# Mutating a minibinder against the antidote protein HigA

The target, a bacterial HigA family addiction module antidote protein: MPTKSLDVAGQAQGPAEPIHPGEHLTEILQELGITQYRLAKTIGVPAIRIHEIVHGRRSITADSALRIGKALGMTPDFWLNLQRMYDLDVARTKTDTSTIEPLVEVSL

The starting binder, a minibinder of 79 residues: SRTEAERESIRLQFRVLLSLPPSRALQFFNNLLESGQLDQPASGDPRENLRRVIEEGRSLARGDPEFEAYVERAERFLR

The target's site has a nonpolar middle, including I28, L32, M74, F78, L82 and M85, bordered by H24 and the acidic E31, D77 and D89. The binder meets it with its first two helices and the loop after each. All structures and outcomes here are computational predictions, with no experiment behind them.

Each step mutates the running best, initially the starting binder, and is compared with it. Mutations carry forward only when a step improves on that design. Residues belong to the binder unless identified as the target's.

## F28→I and Q37→V

Do F28→I and Q37→V make this a weaker binder? Yes, it is predicted to be weaker.

F28 in helix 2 lies against the target's F78, N81 and L82, while loop residue Q37 hydrogen-bonds to the backbone of target G73 and touches target T75. Valine's side chain cannot make that bond, but the variant has no reliable placement, so neither mutation can be singled out.

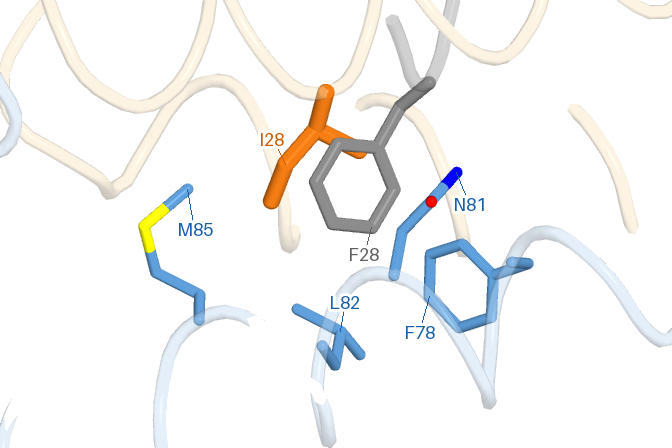
F28→I beside target F78, N81, L82 and M85, with the old side chain gray, the new one orange and target residues blue. Throughout, dashed lines are the polar contacts of just the one model drawn; the text follows the consensus of the predictions, so the two can differ.

## F28→H and Q37→T

Do F28→H and Q37→T reduce affinity for the target? Yes, predicted affinity seems to decrease.

Histidine offers a more polar ring where F28 meets the target's F78 and L82, and threonine may be too short to reach the backbone of target G73. Both ideas are inferences, since the variant's position on the target is uncertain.

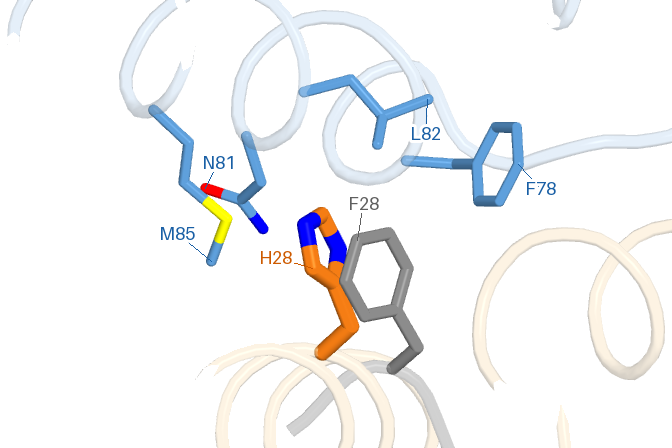
F28→H beside target F78, N81, L82 and M85.

## R24→I

In the computational model, does R24→I tighten or loosen the complex? It loosens the complex.

R24 in helix 2 forms a salt bridge with target D89, hydrogen-bonds to the backbone of target A12 and rests on target M85. Isoleucine gives up the polar interactions, which probably outweighs any relief from repulsion by the target's nearby R92. Its own contacts cannot be assigned with confidence.

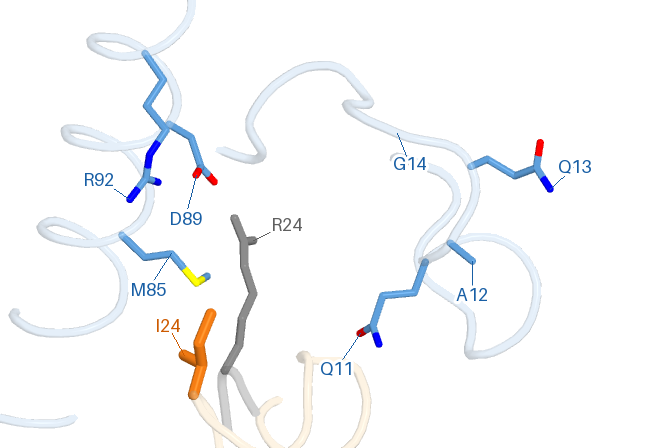
R24→I among target residues including A12, M85, D89 and R92.

## Q13→Y and V16→W

Is the binder weaker with Q13→Y and V16→W? Yes, weaker binding is predicted.

In helix 1, Q13 touches the target's M74 and F78, and V16 fits against the target's H24, F78 and L82. Two bulky rings may crowd this face of the helix, although no dependable binding arrangement emerges to confirm it.

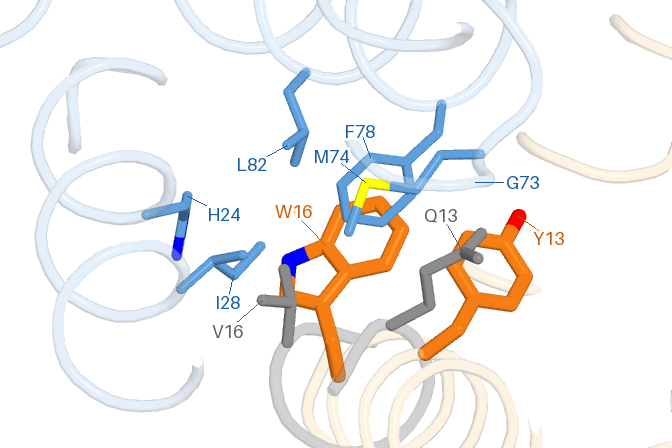
Q13→Y and V16→W, with the variant laid onto the earlier design's pose, near target H24, I28, M74, F78 and L82.

## R15→K and L20→Y

Do R15→K and L20→Y reduce affinity? No, computed affinity seems to increase, and both mutations enter the running best.

K15 in helix 1 keeps the salt bridge that arginine makes with target E31. In the following loop, L20 touches only target M85, whereas Y20 also lies against the target's H24 and L82 and hydrogen-bonds to that histidine. The binder shifts, bringing V16 against target I28. Tyrosine's ring and hydroxyl suit this partly polar patch and are the likelier source of the gain, though neither mutation is tried alone.

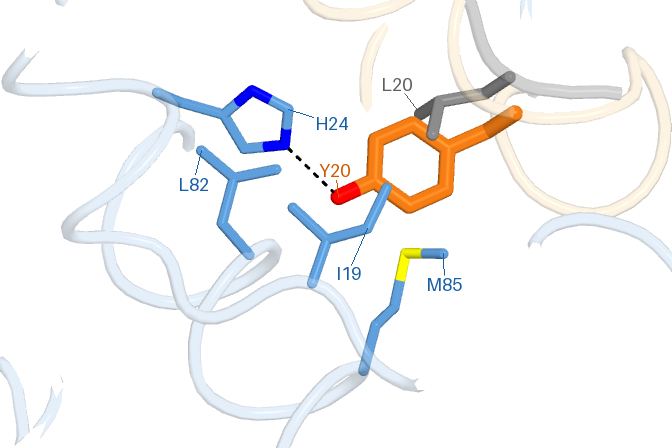
L20→Y beside target I19, H24, L82 and M85.

## V16→K and S19→Y

Do V16→K and S19→Y tighten or loosen the modelled complex? They loosen it greatly.

K16 trades valine's packing against the target's H24, I28, F78 and L82 for a salt bridge with target E27. Further along helix 1, S19 only grazes the target, and Y19 finds no lasting partner. The binder moves, separating S9 from target G73 and L12 from target I28. The new charge pair appears to be poor compensation.

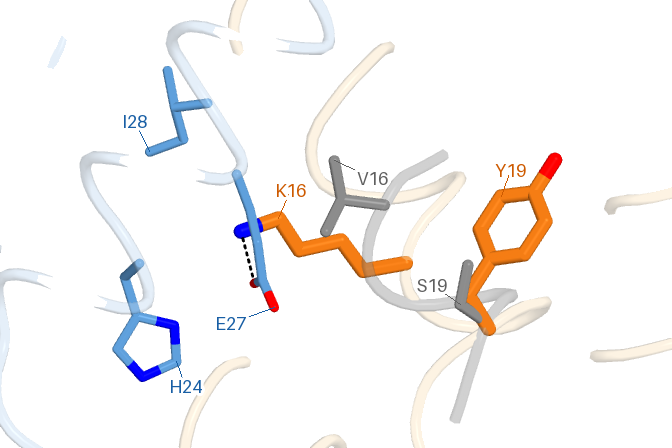
V16→K and S19→Y near target H24, E27 and I28, with the old binder laid onto the new pose.

## Q13→F and N31→L

Would Q13→F and N31→L make a weaker binder? Yes, the prediction is a weaker one.

F13 meets the same target residues as glutamine, M74 and F78. In helix 2, L31 touches the target's N81 and R84, where N31 touches target D77. The binder repositions and gains contacts, including a salt bridge from R11 to target E31, but loses the hydrogen bonds from S9 and Q37 to the target backbone at L72 and G73. Those losses may matter more.

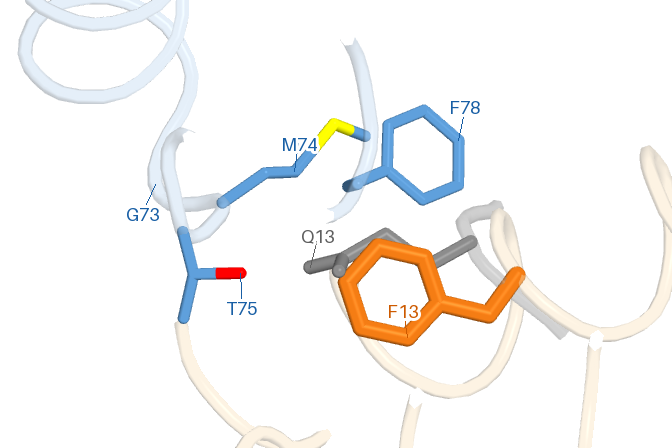
Q13→F beside target G73, M74, T75 and F78.

## R24→K and F28→W

Do R24→K and F28→W lower affinity? Yes, modelled affinity seems to fall.

K24 preserves the contacts with the target's D89 and M85 and adds a hydrogen bond to target Q13. W28 stays against the target's N81, L82 and M85 but loses target F78 as the binder shifts. The larger ring may fit poorly, though its effect cannot be separated from the lysine's.

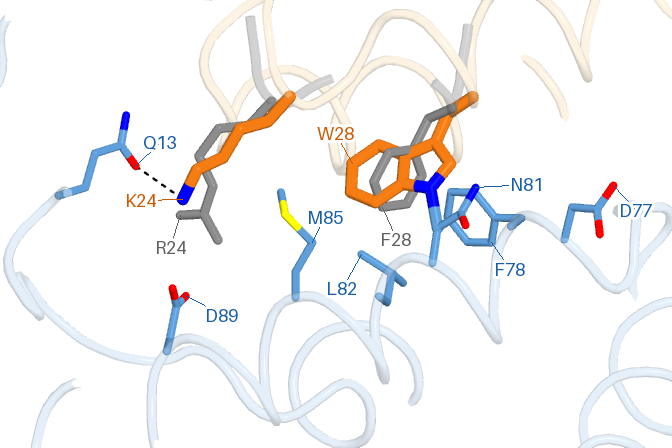
R24→K and F28→W among target residues including Q13, F78, N81, L82, M85 and D89.

## F28→M and N30→S

In the model, do F28→M and N30→S tighten or loosen the complex? They tighten it, and both carry forward.

M28 keeps phenylalanine's contacts with the target's F78, N81 and L82, though not with target M85. Position 30, also in helix 2, has no stable partner before or after. Elsewhere, R11 gains a salt bridge with target E31, and R24 leaves target M85. Flexible, nonpolar methionine may settle here more easily than a rigid ring, but serine could also contribute.

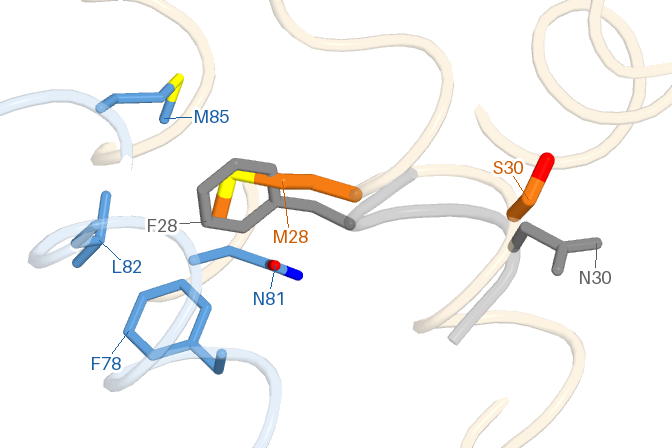
F28→M and N30→S with target F78, N81, L82 and M85.

## S9→I

Does S9→I make the binder weaker? It is not predicted to be weaker, just about equivalent, so the running best keeps serine.

S9 in helix 1 hydrogen-bonds to the target backbone at L72 and G73. Isoleucine instead nestles against the target's L32 and M74, so nonpolar packing apparently makes up for the lost bonds.

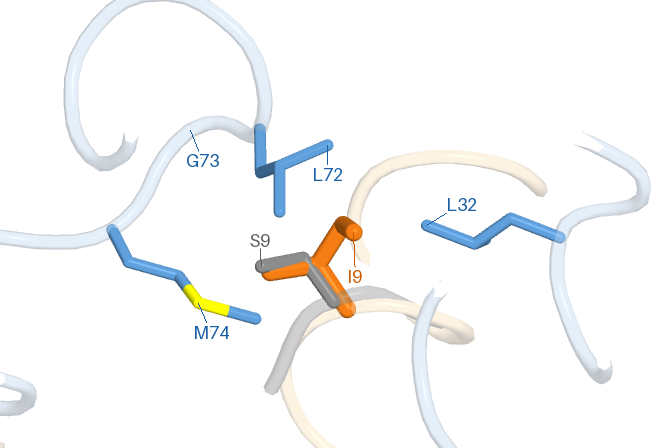
S9→I beside target L32, L72, G73 and M74.

## V16→L

Does V16→L reduce affinity? Yes, predicted affinity seems to drop.

Leucine retains valine's contacts with the target's H24, F78 and L82 but loses target I28. Both side chains are nonpolar, which suggests that size and branching matter at this position.

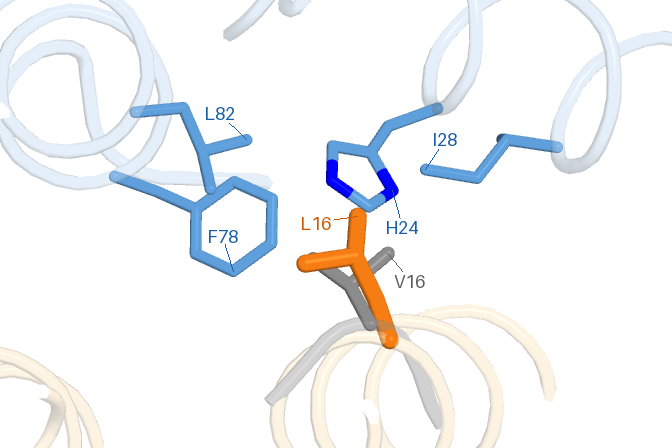
V16→L beside target H24, I28, F78 and L82.

## Y20→D

Does Y20→D tighten or loosen the computed complex? It loosens it considerably.

Aspartate keeps neither tyrosine's hydrogen bond to target H24 nor its packing against the target's H24, L82 and M85. The binder shifts, and M28 parts from target F78. A short, charged side chain seems unable to cover this largely nonpolar patch.

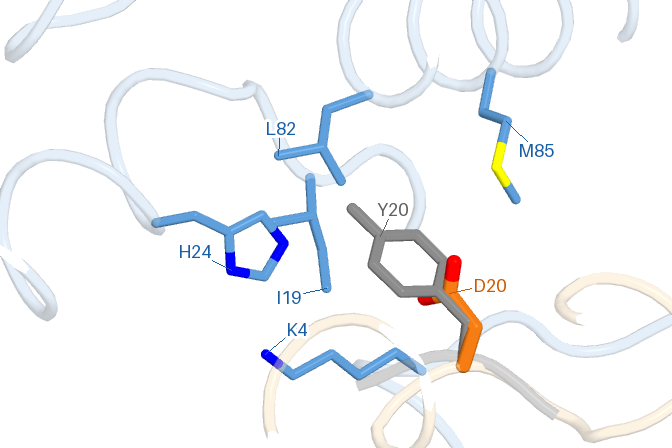
Y20→D with target K4, I19, H24, L82 and M85.

## S35→R and F77→V

Might S35→R and F77→V give a weaker binder? Yes, it is expected to be weaker.

S35 in helix 2 only brushes target T75, while R35 lies against target D77 and forms a salt bridge with it. R24 also regains target M85, so the contacts do not explain the decline. Position 77 in helix 4 has no consistent target contact with either side chain; shrinking it might disturb the binder's own fold.

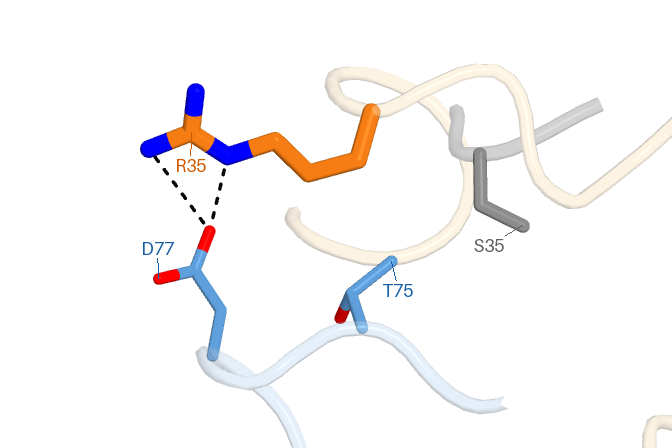
S35→R beside target T75 and D77.

## V16→F

Does V16→F reduce affinity for the target? Yes, computed affinity seems to decrease sharply.

Phenylalanine still touches the target's H24 and I28, but meets target E27 in place of the target's F78 and L82. The ring is probably too large for the nonpolar hollow that valine occupies, in keeping with the results for leucine and for the pair containing tryptophan.

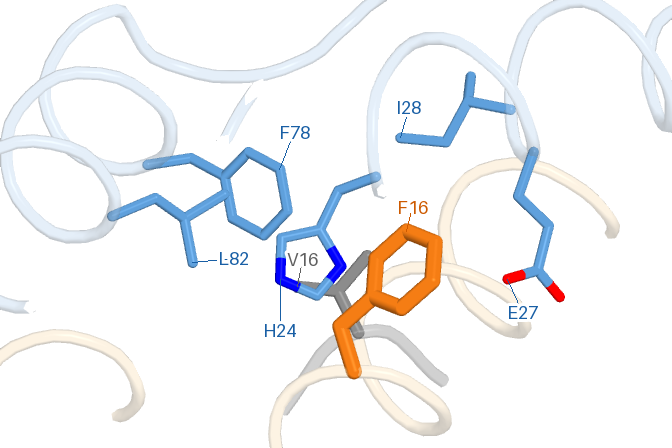
V16→F beside target H24, E27, I28, F78 and L82.

## L17→I

In the computational model, does L17→I tighten or loosen the complex? It tightens it greatly, and I17 joins the running best.

L17 in helix 1 touches target F78 in the starting binder, but by now neither it nor isoleucine holds a target contact. The changes lie elsewhere. S35 gains a hydrogen bond to target T75 and packing against the target's T75 and D77, and E8 is no longer close to the like charge of target E31. M28 leaves the target's F78 and N81 and now rests on target M85. The effect appears indirect, perhaps through how the binder's helices sit together.

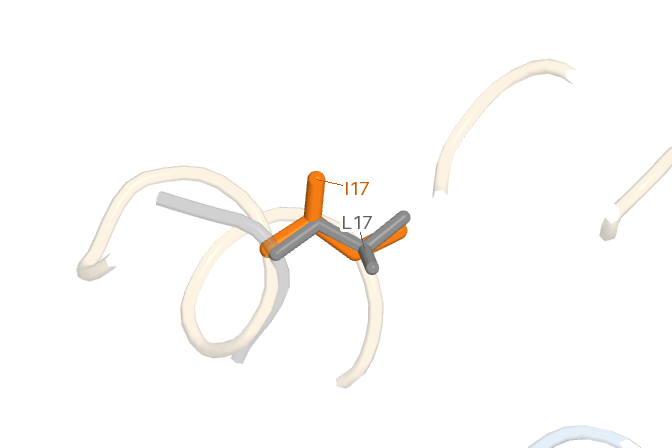
L17→I, with no target residue close enough to be drawn.

## M28→F

Does restoring phenylalanine with M28→F make a weaker binder? Yes, it is predicted to be far weaker.

The ring adds the target's F78, N81 and L82 to methionine's contact with target M85, and N31 engages the target's D77 and N81. However, S35 and Q37 lose their hydrogen bonds to target T75, and S35 leaves target D77. The ring may gain its local packing at the expense of the fit further along helix 2.

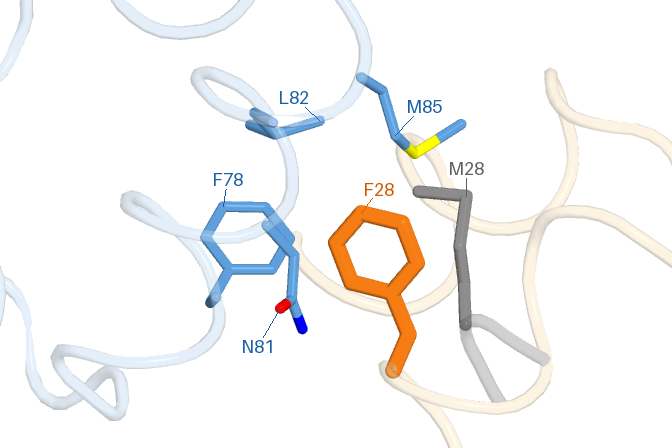
M28→F beside target F78, N81, L82 and M85.

## M28→R and Q37→F

Do M28→R and Q37→F reduce affinity? Yes, predicted affinity seems to fall steeply.

Arginine puts a charge where methionine meets target M85, and phenylalanine cannot reproduce glutamine's hydrogen bonds to the target backbone at G73 and T75. Either could hurt, but the variant's placement is too uncertain to show new contacts.

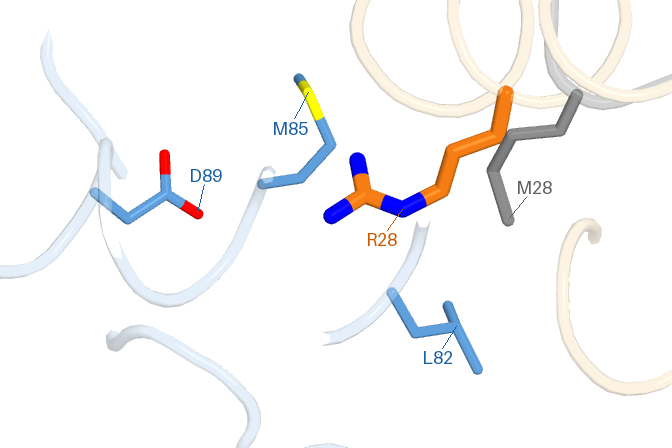
M28→R beside target L82, M85 and D89.

## Y20→T and S35→V

Do Y20→T and S35→V tighten or loosen the modelled complex? They loosen it.

T20 loses tyrosine's hold on the target's I19, H24, L82 and M85. V35 still touches the target's T75 and D77 but lacks serine's hydrogen-bonding hydroxyl. New contacts from M28 to the target's F78 and L82, and from N31 to target N81, apparently cannot offset the combined losses.

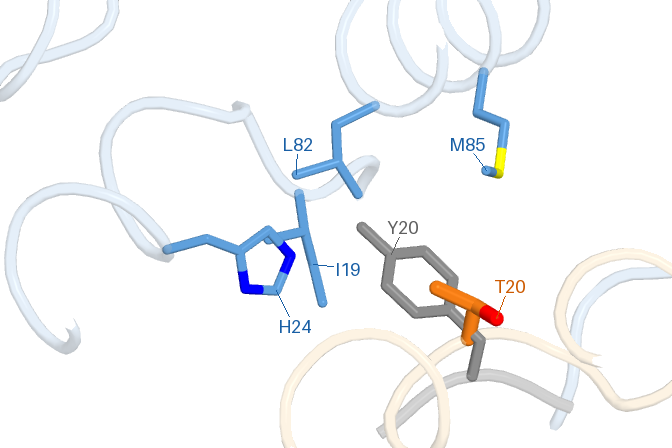
Y20→T beside target I19, H24, L82 and M85.

## M28→R

Does M28→R by itself make a weaker binder? Yes, a much weaker one is predicted.

Arginine touches target L82 instead of target M85, and the binder shifts. Helix 1 loses the salt bridge from R11 to target E31, along with the packing of E8 on target L32 and L12 on target I28. A charge seems poorly tolerated on this nonpolar surface, and the mutation causes a large loss even without Q37→F.

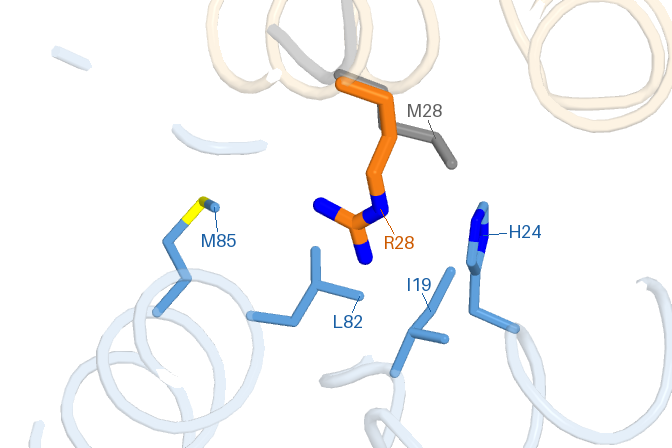
M28→R near target I19, H24, L82 and M85, with the old binder laid onto the new pose.

## The resulting binder and what the target wants

The best design overall carries R15→K, L17→I, L20→Y, F28→M and N30→S. It has a confidently modelled interface and is predicted to bind far better than the starting binder.

Its sequence is: SRTEAERESIRLQFKVILSYPPSRALQMFSNLLESGQLDQPASGDPRENLRRVIEEGRSLARGDPEFEAYVERAERFLR

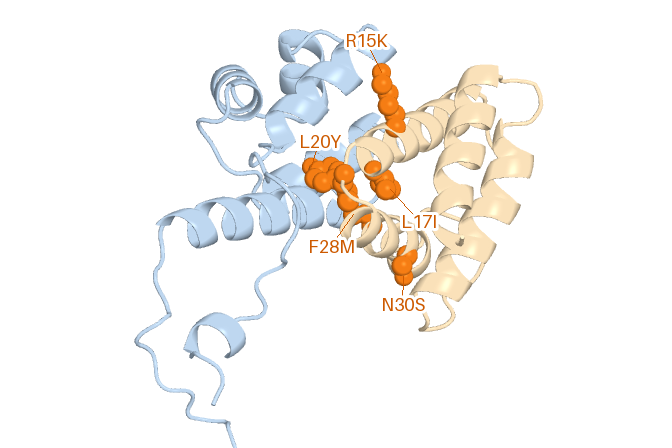
The whole final complex, with the target pale blue, the binder pale orange and side chains that differ from the start as orange spheres.

Along helix 1, the predictions favor a compact valine at 16 against the target's H24, F78 and L82. It is flanked by L12 on the target's I28 and L32 and by Q13 on the target's M74 and F78, while R11 and K15 pair with target E31. Position 9 accepts serine or isoleucine about equally, and isoleucine is strongly favored over leucine at 17 despite having no steady partner on the target.

Beyond that helix, the favored design has tyrosine at 20 for both packing and a hydrogen bond to target H24, arginine at 24 opposite target D89, and flexible, nonpolar methionine at 28. Polar S35 and Q37 supply hydrogen bonds to the target's loop from G73 to T75.

The predictions argue against bulk or charge at 16, short polar residues at 20, isoleucine at 24, and a ring or a positive charge at 28. They also discourage adding a salt bridge or extra packing at one position when it costs contacts across the rest of the interface.